Designing a nanobody against endosialidase

An aspartate on a loop of bacterial endosialidase offers a negative charge beside a small, exposed glycine, at a site built from strands and loops.

Target sequence: MATVKELLRAEEDGTLSFGDYTLASKTKLDNYEFEGDLYKVKTFSEITKLEKNGMFVYESVPGSAVENFKETEKGVSFQVSAPEDVQFTLELEPESEYEVLIDGESAGKMTTNLSGKLSVSIELNPDENASVNVVKC

Starting nanobody: QVQLQESGGGLVQAGGSLRLSCAASGSTSGISVMGWYRQAPGKQREFVAISGGTRTKYAGSVKGRFTISRDNAKNTVYLQMNSLEPEDTAVYYCNVIGYLDQYWGQGTQVTVSA

Predicted starting complex, target first:
């Protein structure tokens, strides 16, 4: 599935899927309740952003669709789709080292900044998705 | 946890074909990446092929000869190996990523005789 038409949905496996880059104008879904937290998504062709309880979780430029987003103590995993290359940013533990895997292949180890941000550029083509795993070292 | 069962290895003459299978069982709902690596005697384990999301990648040495495929209903990944060469002789290992954990199979021997 290339996009999340609901803008944000919970999956049966307890993960979240969000984002619709086919939208021509910025579209939002607020106050989505999942597992005791409140989520907000903002998405269209130029950006996709997810917040949890008002806090940054994920952002991509340009827009993307994300499936099966899961966050644990070990890191973050998800699948990402877009019609073109994107840069995505995650908020993780501050000043901590993570290994980034794209489709199971290491893209290297990266360290988050003081605010816990980590940014990754990824090549994407229409009608495909990539699996992303960001694992704390 | 995820358990992996590899099969399909064996002895084949150069120019021949083999199909490897790797079936995953256990807690399989989080599997996103399935792939194959190989290790020849005295060498480091090397990448062969991987299927992540909807994308596939191949090592240059096998591109055009090997094809990776998946049967998601059976949580099984395959490696179709055609036009085999003696240099393809190795133990082939299945690799699976489930959420944030990696799993490896026990390996299956492939031997290609001249």
């Amino acid at each position: 599935m290339a996009t999340v038409k609901e803008l944000l949905r919970a999956e049966e496996d307890g993960t979240l899927s969000f984002g619709d880059y086919t939208l021509a104008s910025k579209t939002k879904l607020d106050n989505y309740e999942f597992e005791g937290d409140l989520y907000k998504v903002k998405t269209f062709s130029e950006i996709t952003k997810l917040e949890k309880n008002g806090m940054f979780v994920y952002e991509s430029v340009p827009g993307s669709a994300v499936e099966n987003f899961k966050e644990t103590e070990k890191g973050v995993s998800f699948q990402v789709s877009a019609p073109e290359d994107v840069q995505f940013t995650l908020e993780l533990e501050p000043e901590s080292e993570y290994e980034v895997l794209i489709d199971g292949e290491s893209a290297g180890k990266m360290t988050t900044n003081l605010s816990g941000k980590l940014s990754v550029s990824i090549e994407l083509n229409p009608d495909e998705n990539a699996s992303v795993n960001v694992v704390k070292c | 946890q995820v358990q992996l069962q590899e099969s399909g290895g064996g002895l084949v003459q150069a120019g021949g074909s083999l199909r490897l299978s790797c079936a995953a069982s256990g807690s399989t709902s989080g599997i996103s990446v399935m792939g194959w690596y190989r290790q020849a005697p005295g060498k480091q384990r090397e990448f062969v092929a991987i299927s992540g999301g909807t994308r596939t990648k191949y090592a240059g040495s096998v591109k055009g000869r090997f094809t990776i495929s998946r049967d998601n209903a059976k949580n099984t990944v395959y490696l179709q190996m055609n036009s085999l060469e003696p240099e393809d002789t190795a133990v082939y290992y299945c690799n699976v990523i489930g959420y944030l954990d990696q799993y490896w199979g026990q390996g299956t021997q492939v031997t290609v005789s001249a």

All structures and binding effects here are predicted by computer, not measured in a laboratory. Numbering is sequential along each chain, rather than by antibody convention. Replacements are in the nanobody, and the residues they contact belong to the target. Each mutant is built on, and compared with, the working design, the best so far.

1. Problem: S29 in CDR1 grazes the target's D13, and T54 in CDR2 hydrogen-bonds with N129. Is the S29F, T54S mutant expected to keep, gain or lose binding? Solution: It likely gains, and becomes the working design. F29 rests against E12 and D13, perhaps helping by covering more surface, while S54 preserves the N129 bonds. The binder's Y99 adds hydrogen bonds to D13 and N133.

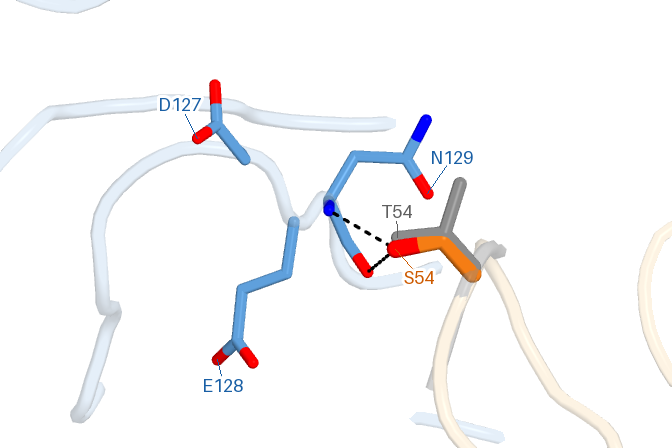
T54S near target D127, E128 and N129, with the old side chain gray, the new one orange and target residues blue. Each close-up shows one of several predicted models, with close polar atoms joined by dashes; the description keeps to bonds found in a majority of the models.

2. Problem: G53's backbone bonds to S131, and L100 in CDR3 lies along K74 to S77 and N133. Do G53Y and L100I improve predicted binding? Solution: No, it declines sharply. Y53 meets Q79, and I100 trades S77 and N133 for V135. The binder's S54 loses its backbone bonds to N129, suggesting that tyrosine displaces CDR2.

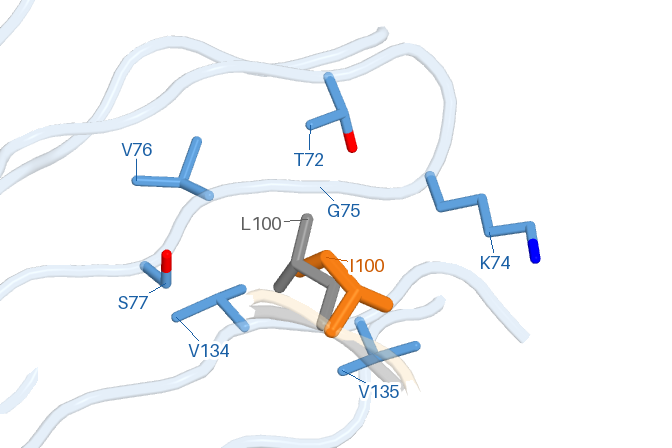
L100I near target K74, G75, V76 and V135.

3. Problem: S54 bonds to N129, while Y99 touches K70 and bonds to D13 and N133. Do S54T and Y99F make the modelled binder stick better? Solution: No, it does worse. T54 keeps the N129 bonds, but F99 lacks the hydroxyl that reached D13, a possible cost in this setting.

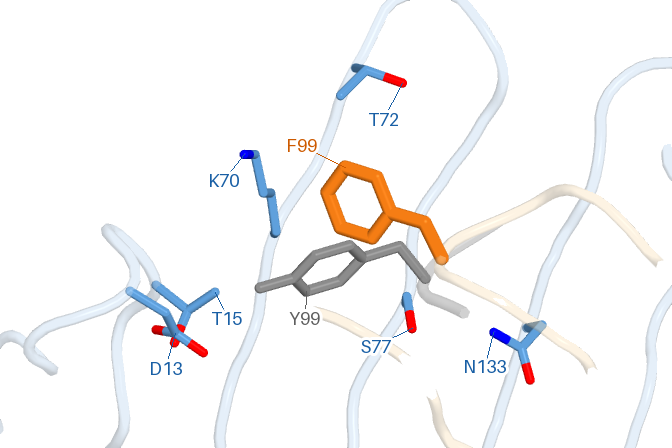
Y99F near target D13, K70 and N133.

4. Problem: G52 sits lightly against D103, N129 and S131, and S54 bonds to N129. What is expected of G52L with S54N? Solution: A large loss of binding is likely. No reliable bound arrangement emerges, perhaps because this close-fitting turn lacks room for larger side chains.

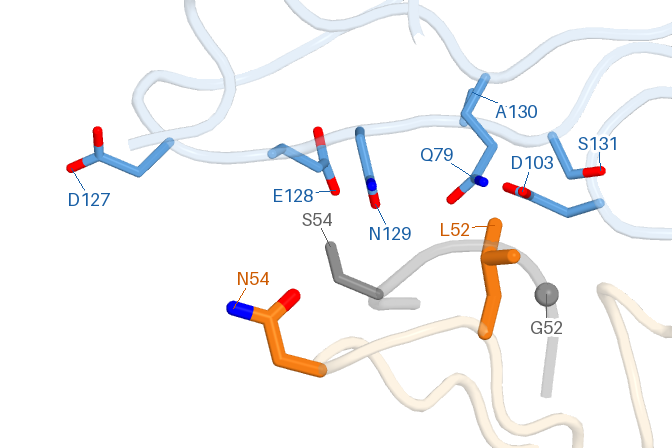
G52L and S54N near target D103, N129 and S131.

5. Problem: S32 in CDR1 brushes S131 and N133, and S54 holds N129. Does the S32Y, S54W version have improved predicted binding? Solution: No, it falls steeply, and the model cannot place the nanobody with confidence. Either large ring could crowd the interface.

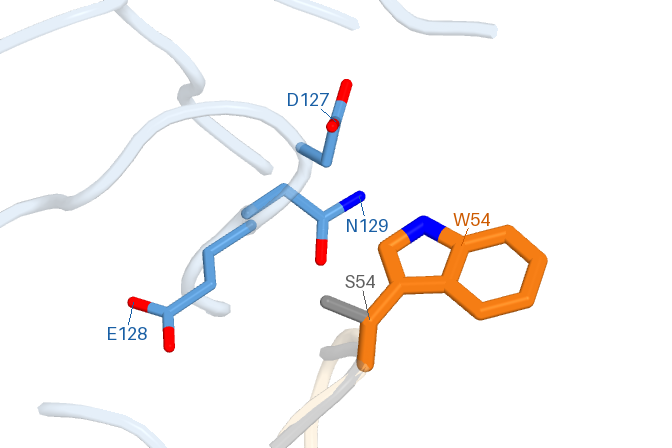
S54W near target D127, E128 and N129.

6. Problem: S32 skims S131 and N133, and L100 covers K74 to S77 and N133. Do S32T and L100D strengthen modelled binding? Solution: No, it stays about level, and the working design stands. T32 reaches Q79, while D100 bonds to T72 and touches K74 and V135. New polar contacts may offset the lost leucine packing and the binder Y99's lost bond to D13.

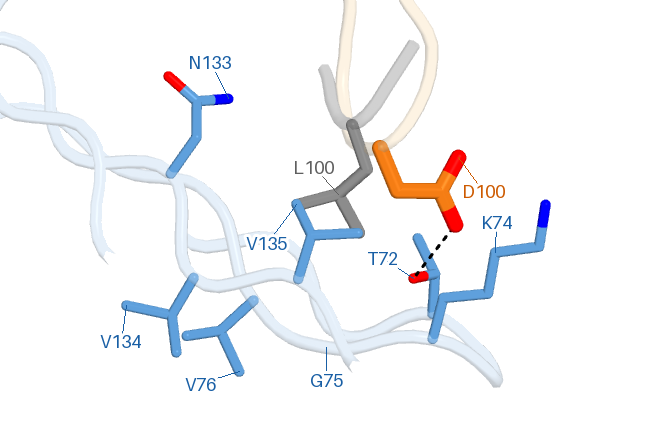
L100D near target T72, K74 and V135.

7. Problem: V33 rests on D103 and G104, and I97 in CDR3 grazes L101, G104 and N133. Should V33E with I97L keep, gain or lose binding? Solution: It is predicted to lose heavily, with no dependable placement. Repulsion between the new glutamate and the target's D103 is plausible, though I97L may contribute.

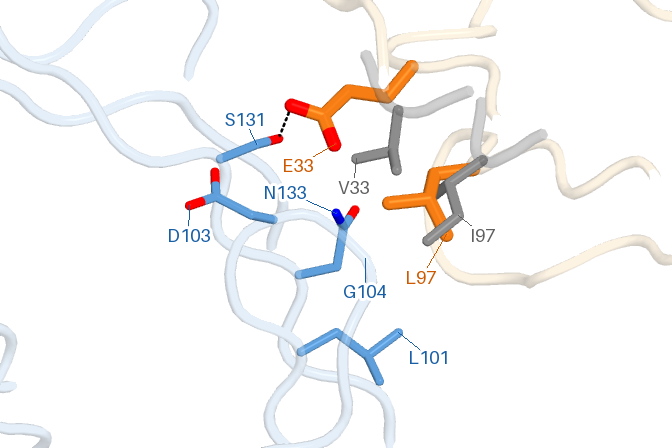
V33E and I97L near target L101, D103 and G104.

8. Problem: G30 in CDR1 has no lasting contact, and K57 in CDR2 forms a salt bridge with E105. Compared with the working design, do G30H and K57H improve predicted binding? Solution: Yes, and both are carried forward. H30 touches N68 and bonds to D13 and Q79, while H57 exchanges E105 for a hydrogen bond to D103. Histidine's compact, polar ring seems to suit these acidic and amide partners.

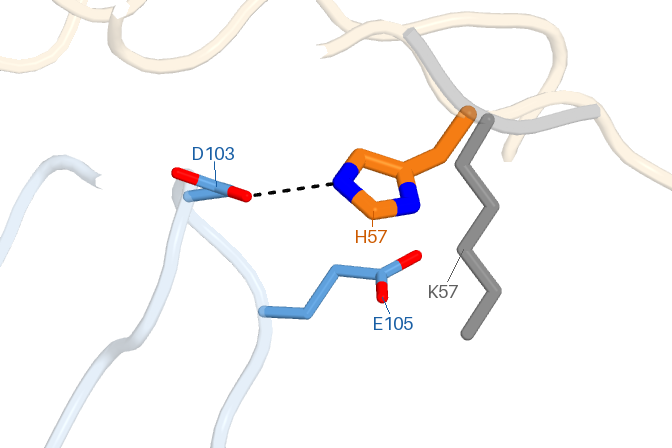
K57H near target D103 and E105.

9. Problem: G98 brushes N133, and Y99, no longer bonded to D13, touches K70 and bonds to N133 through its backbone. Do G98N and Y99F make the modelled binder stick better? Solution: Yes, and both join the working design. N98 finds no steady partner, but F99 extends onto T72 and S77. Unlike in mutant 3, removing the hydroxyl sacrifices no bond, which may explain the difference.

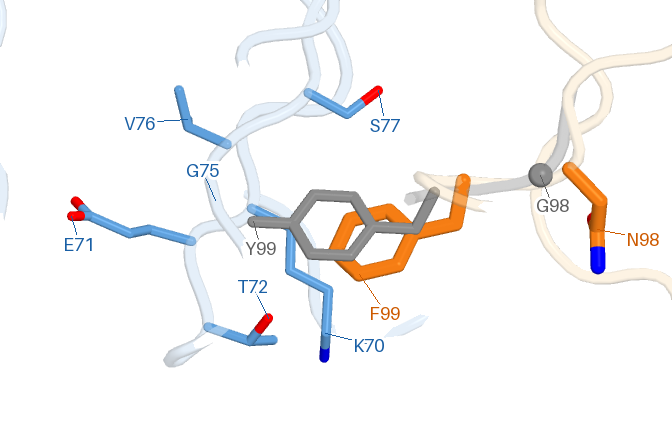
Y99F and G98N near target K70, T72 and S77.

10. Problem: H30 now bonds to D13 and N68, and V33 leans on D103 and G104. What is the forecast for H30F with V33L? Solution: Binding likely drops a long way. F30 touches N68 and Q79 but bonds to D13 only through its backbone, and L33 spreads onto S131. The binder's F29 and I50 shed contacts, so lost polarity and added bulk are both suspects.

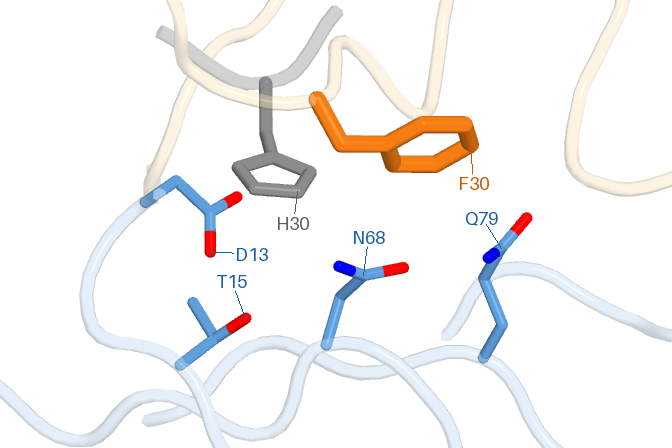
H30F near target D13, N68 and Q79.

11. Problem: F99 lies on K70, T72 and S77 and bonds to N133, while L100 covers K74 to S77 and V135. Is predicted binding improved by F99V and L100Y? Solution: No, it is much weaker. V99 loses T72 and the N133 bond, and Y100 touches only T72. CDR3 apparently no longer fits these strands.

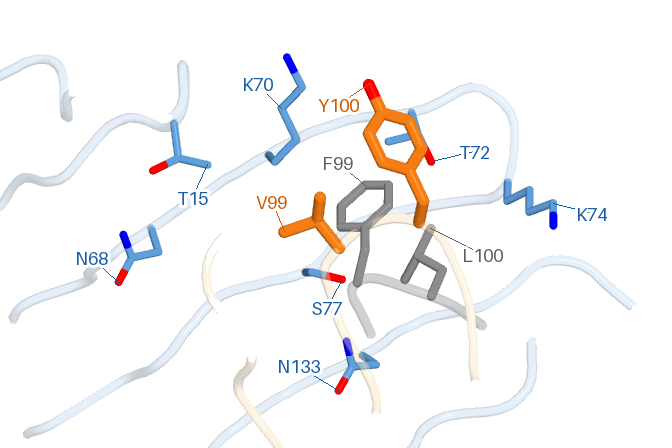
L100Y and F99V near target K70, T72, K74 and N133.

12. Problem: F29 contacts D13, T15 and K70, and S32 bonds to S131. Do F29S and S32N tighten modelled binding? Solution: No, it is roughly unchanged, and neither is kept. S29 only skims D13, while N32 bonds to S77, S131 and N133. The amide's extra bonds may compensate for the missing ring.

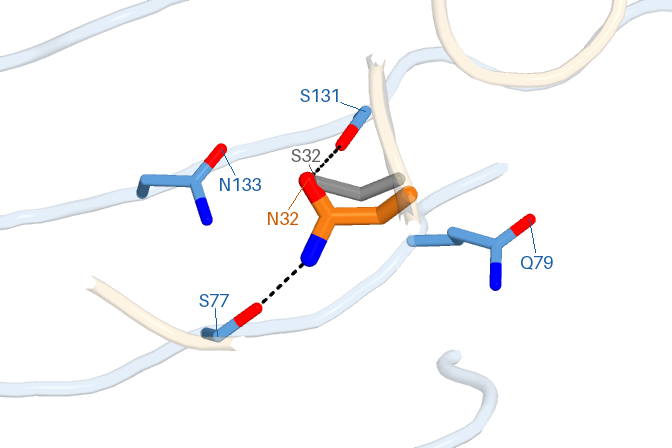
S32N near target S77, S131 and N133.

13. Problem: R55 in CDR2 forms salt bridges with D103 and E128 and bonds to E123's backbone, while L100 covers K74 to S77 and V135. Is R55Y with L100F expected to keep, gain or lose binding? Solution: A severe loss is likely, and the bound position becomes uncertain. Tyrosine cannot supply arginine's charge, and a ring at 100 may fit poorly.

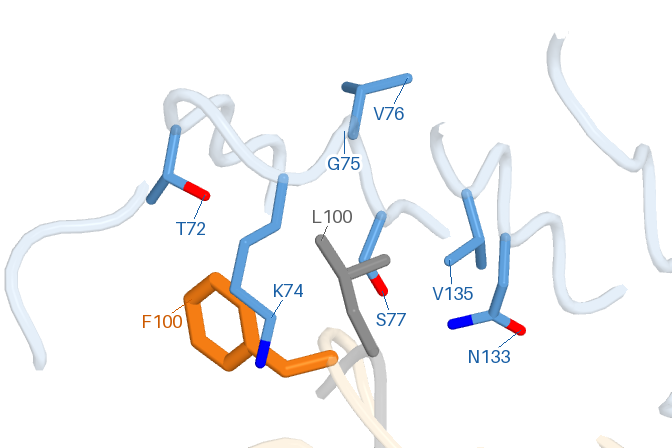
L100F, laid onto the earlier design's pose, near target K74, V76 and V135.

14. Problem: V33 touches D103 and G104, and Q102 in CDR3 grazes L101. Does the V33A, Q102E version have improved predicted binding? Solution: Yes, and it becomes the working design. A33 only brushes D103 and G104, and E102 has no steady partner. However, the binder's S32, framework F47 and I97 gain contacts with N133, E105 and L101, respectively, so the smaller alanine may allow closer seating.

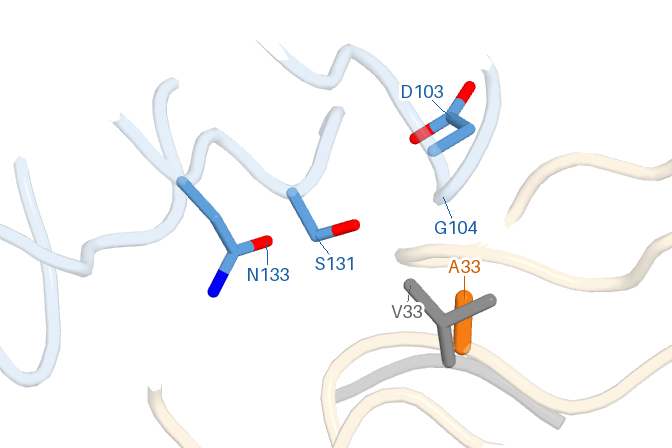
V33A near target D103 and G104.

15. Problem: F29 rests on D13 and K70, and F99 on K70, T72 and S77. Do F29Y and F99Y make the modelled binder stick better? Solution: No, binding worsens. Y99 keeps the same contacts, but Y29 leaves K70 and hardly reaches D13. Neither added hydroxyl finds a bond, which may leave its removal from water unrewarded.

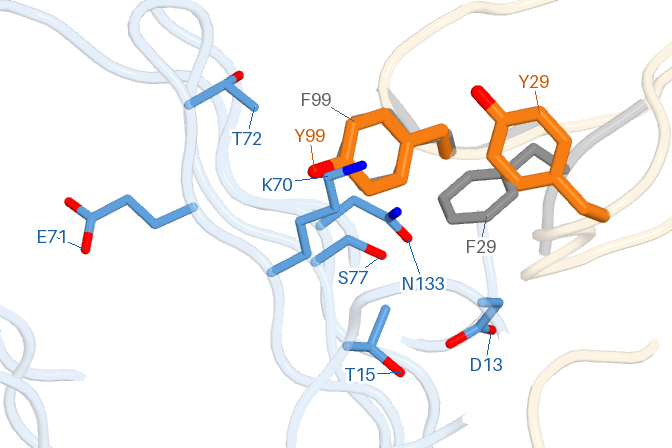
F99Y and F29Y near target D13, K70, T72 and S77.

16. Problem: I50 in CDR2 lies against G104 and E105, and D101 in CDR3 forms a salt bridge with K74. What is expected of I50T with D101E? Solution: It likely loses binding. E101 preserves the bridge, while T50 trades its packing for a bond to D103's backbone. That exchange may be unfavorable, and the binder's H30 also lets go of D13.

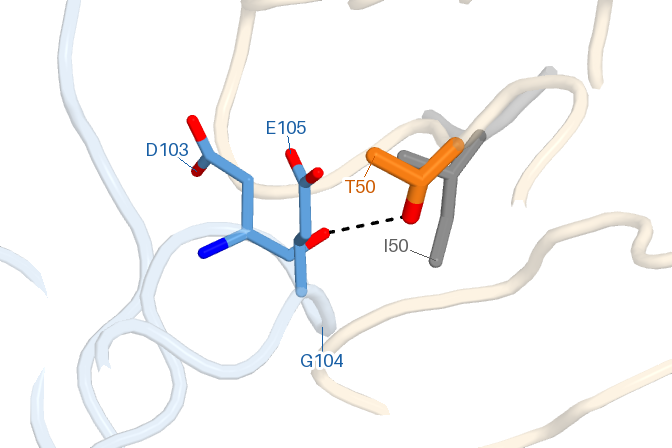
I50T near target D103, G104 and E105.

17. Problem: F29 contacts D13 and K70, and H57 bonds to D103. Do F29H and H57Y improve predicted binding? Solution: No, it declines greatly. H29 scarcely meets D13, Y57 still bonds to D103, and the binder's H30, F47 and R55 each lose some packing. These changes do not readily explain so large a decline.

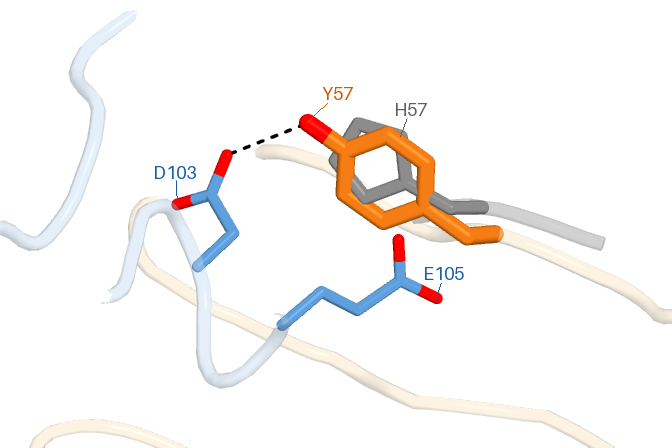
H57Y near target D103 and E105.

The best design overall is mutant 14, carrying S29F, G30H, V33A, T54S, K57H, G98N, Y99F and Q102E. Its interface is modelled with confidence, and its predicted binding is far better than the start's.

Final nanobody: QVQLQESGGGLVQAGGSLRLSCAASGSTFHISAMGWYRQAPGKQREFVAISGGSRTHYAGSVKGRFTISRDNAKNTVYLQMNSLEPEDTAVYYCNVINFLDEYWGQGTQVTVSA

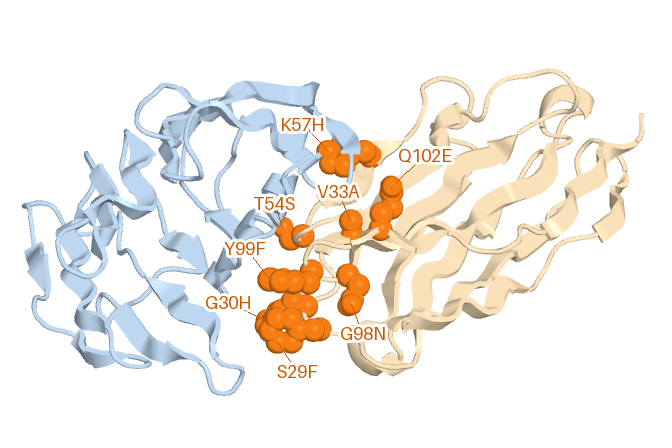
The final complex, with the target pale blue, the binder pale orange and side chains that differ from the start as orange spheres.

Because replacements come in pairs, individual preferences remain inferences. In CDR2, the predictions favor arginine at 55 between the target's D103 and E128, histidine at 57 beside D103, isoleucine at 50 over G104 and E105, and small residues at 52 to 54 beside N129.

In CDR1, they favor histidine at 30 against the target's D13 and N68, a modest polar residue at 32 near S131 and N133, and a small one at 33. Phenylalanine suits 29 but appears dispensable alongside asparagine at 32. In CDR3, they favor phenylalanine at 99 over K70, T72 and S77, leucine at 100 (aspartate seems tolerated) and aspartate at 101 facing K74.

They discourage bulk at 32, 33, 52 to 54 and 100, negative charge near the target's D103, and giving up the binder's R55 salt bridges.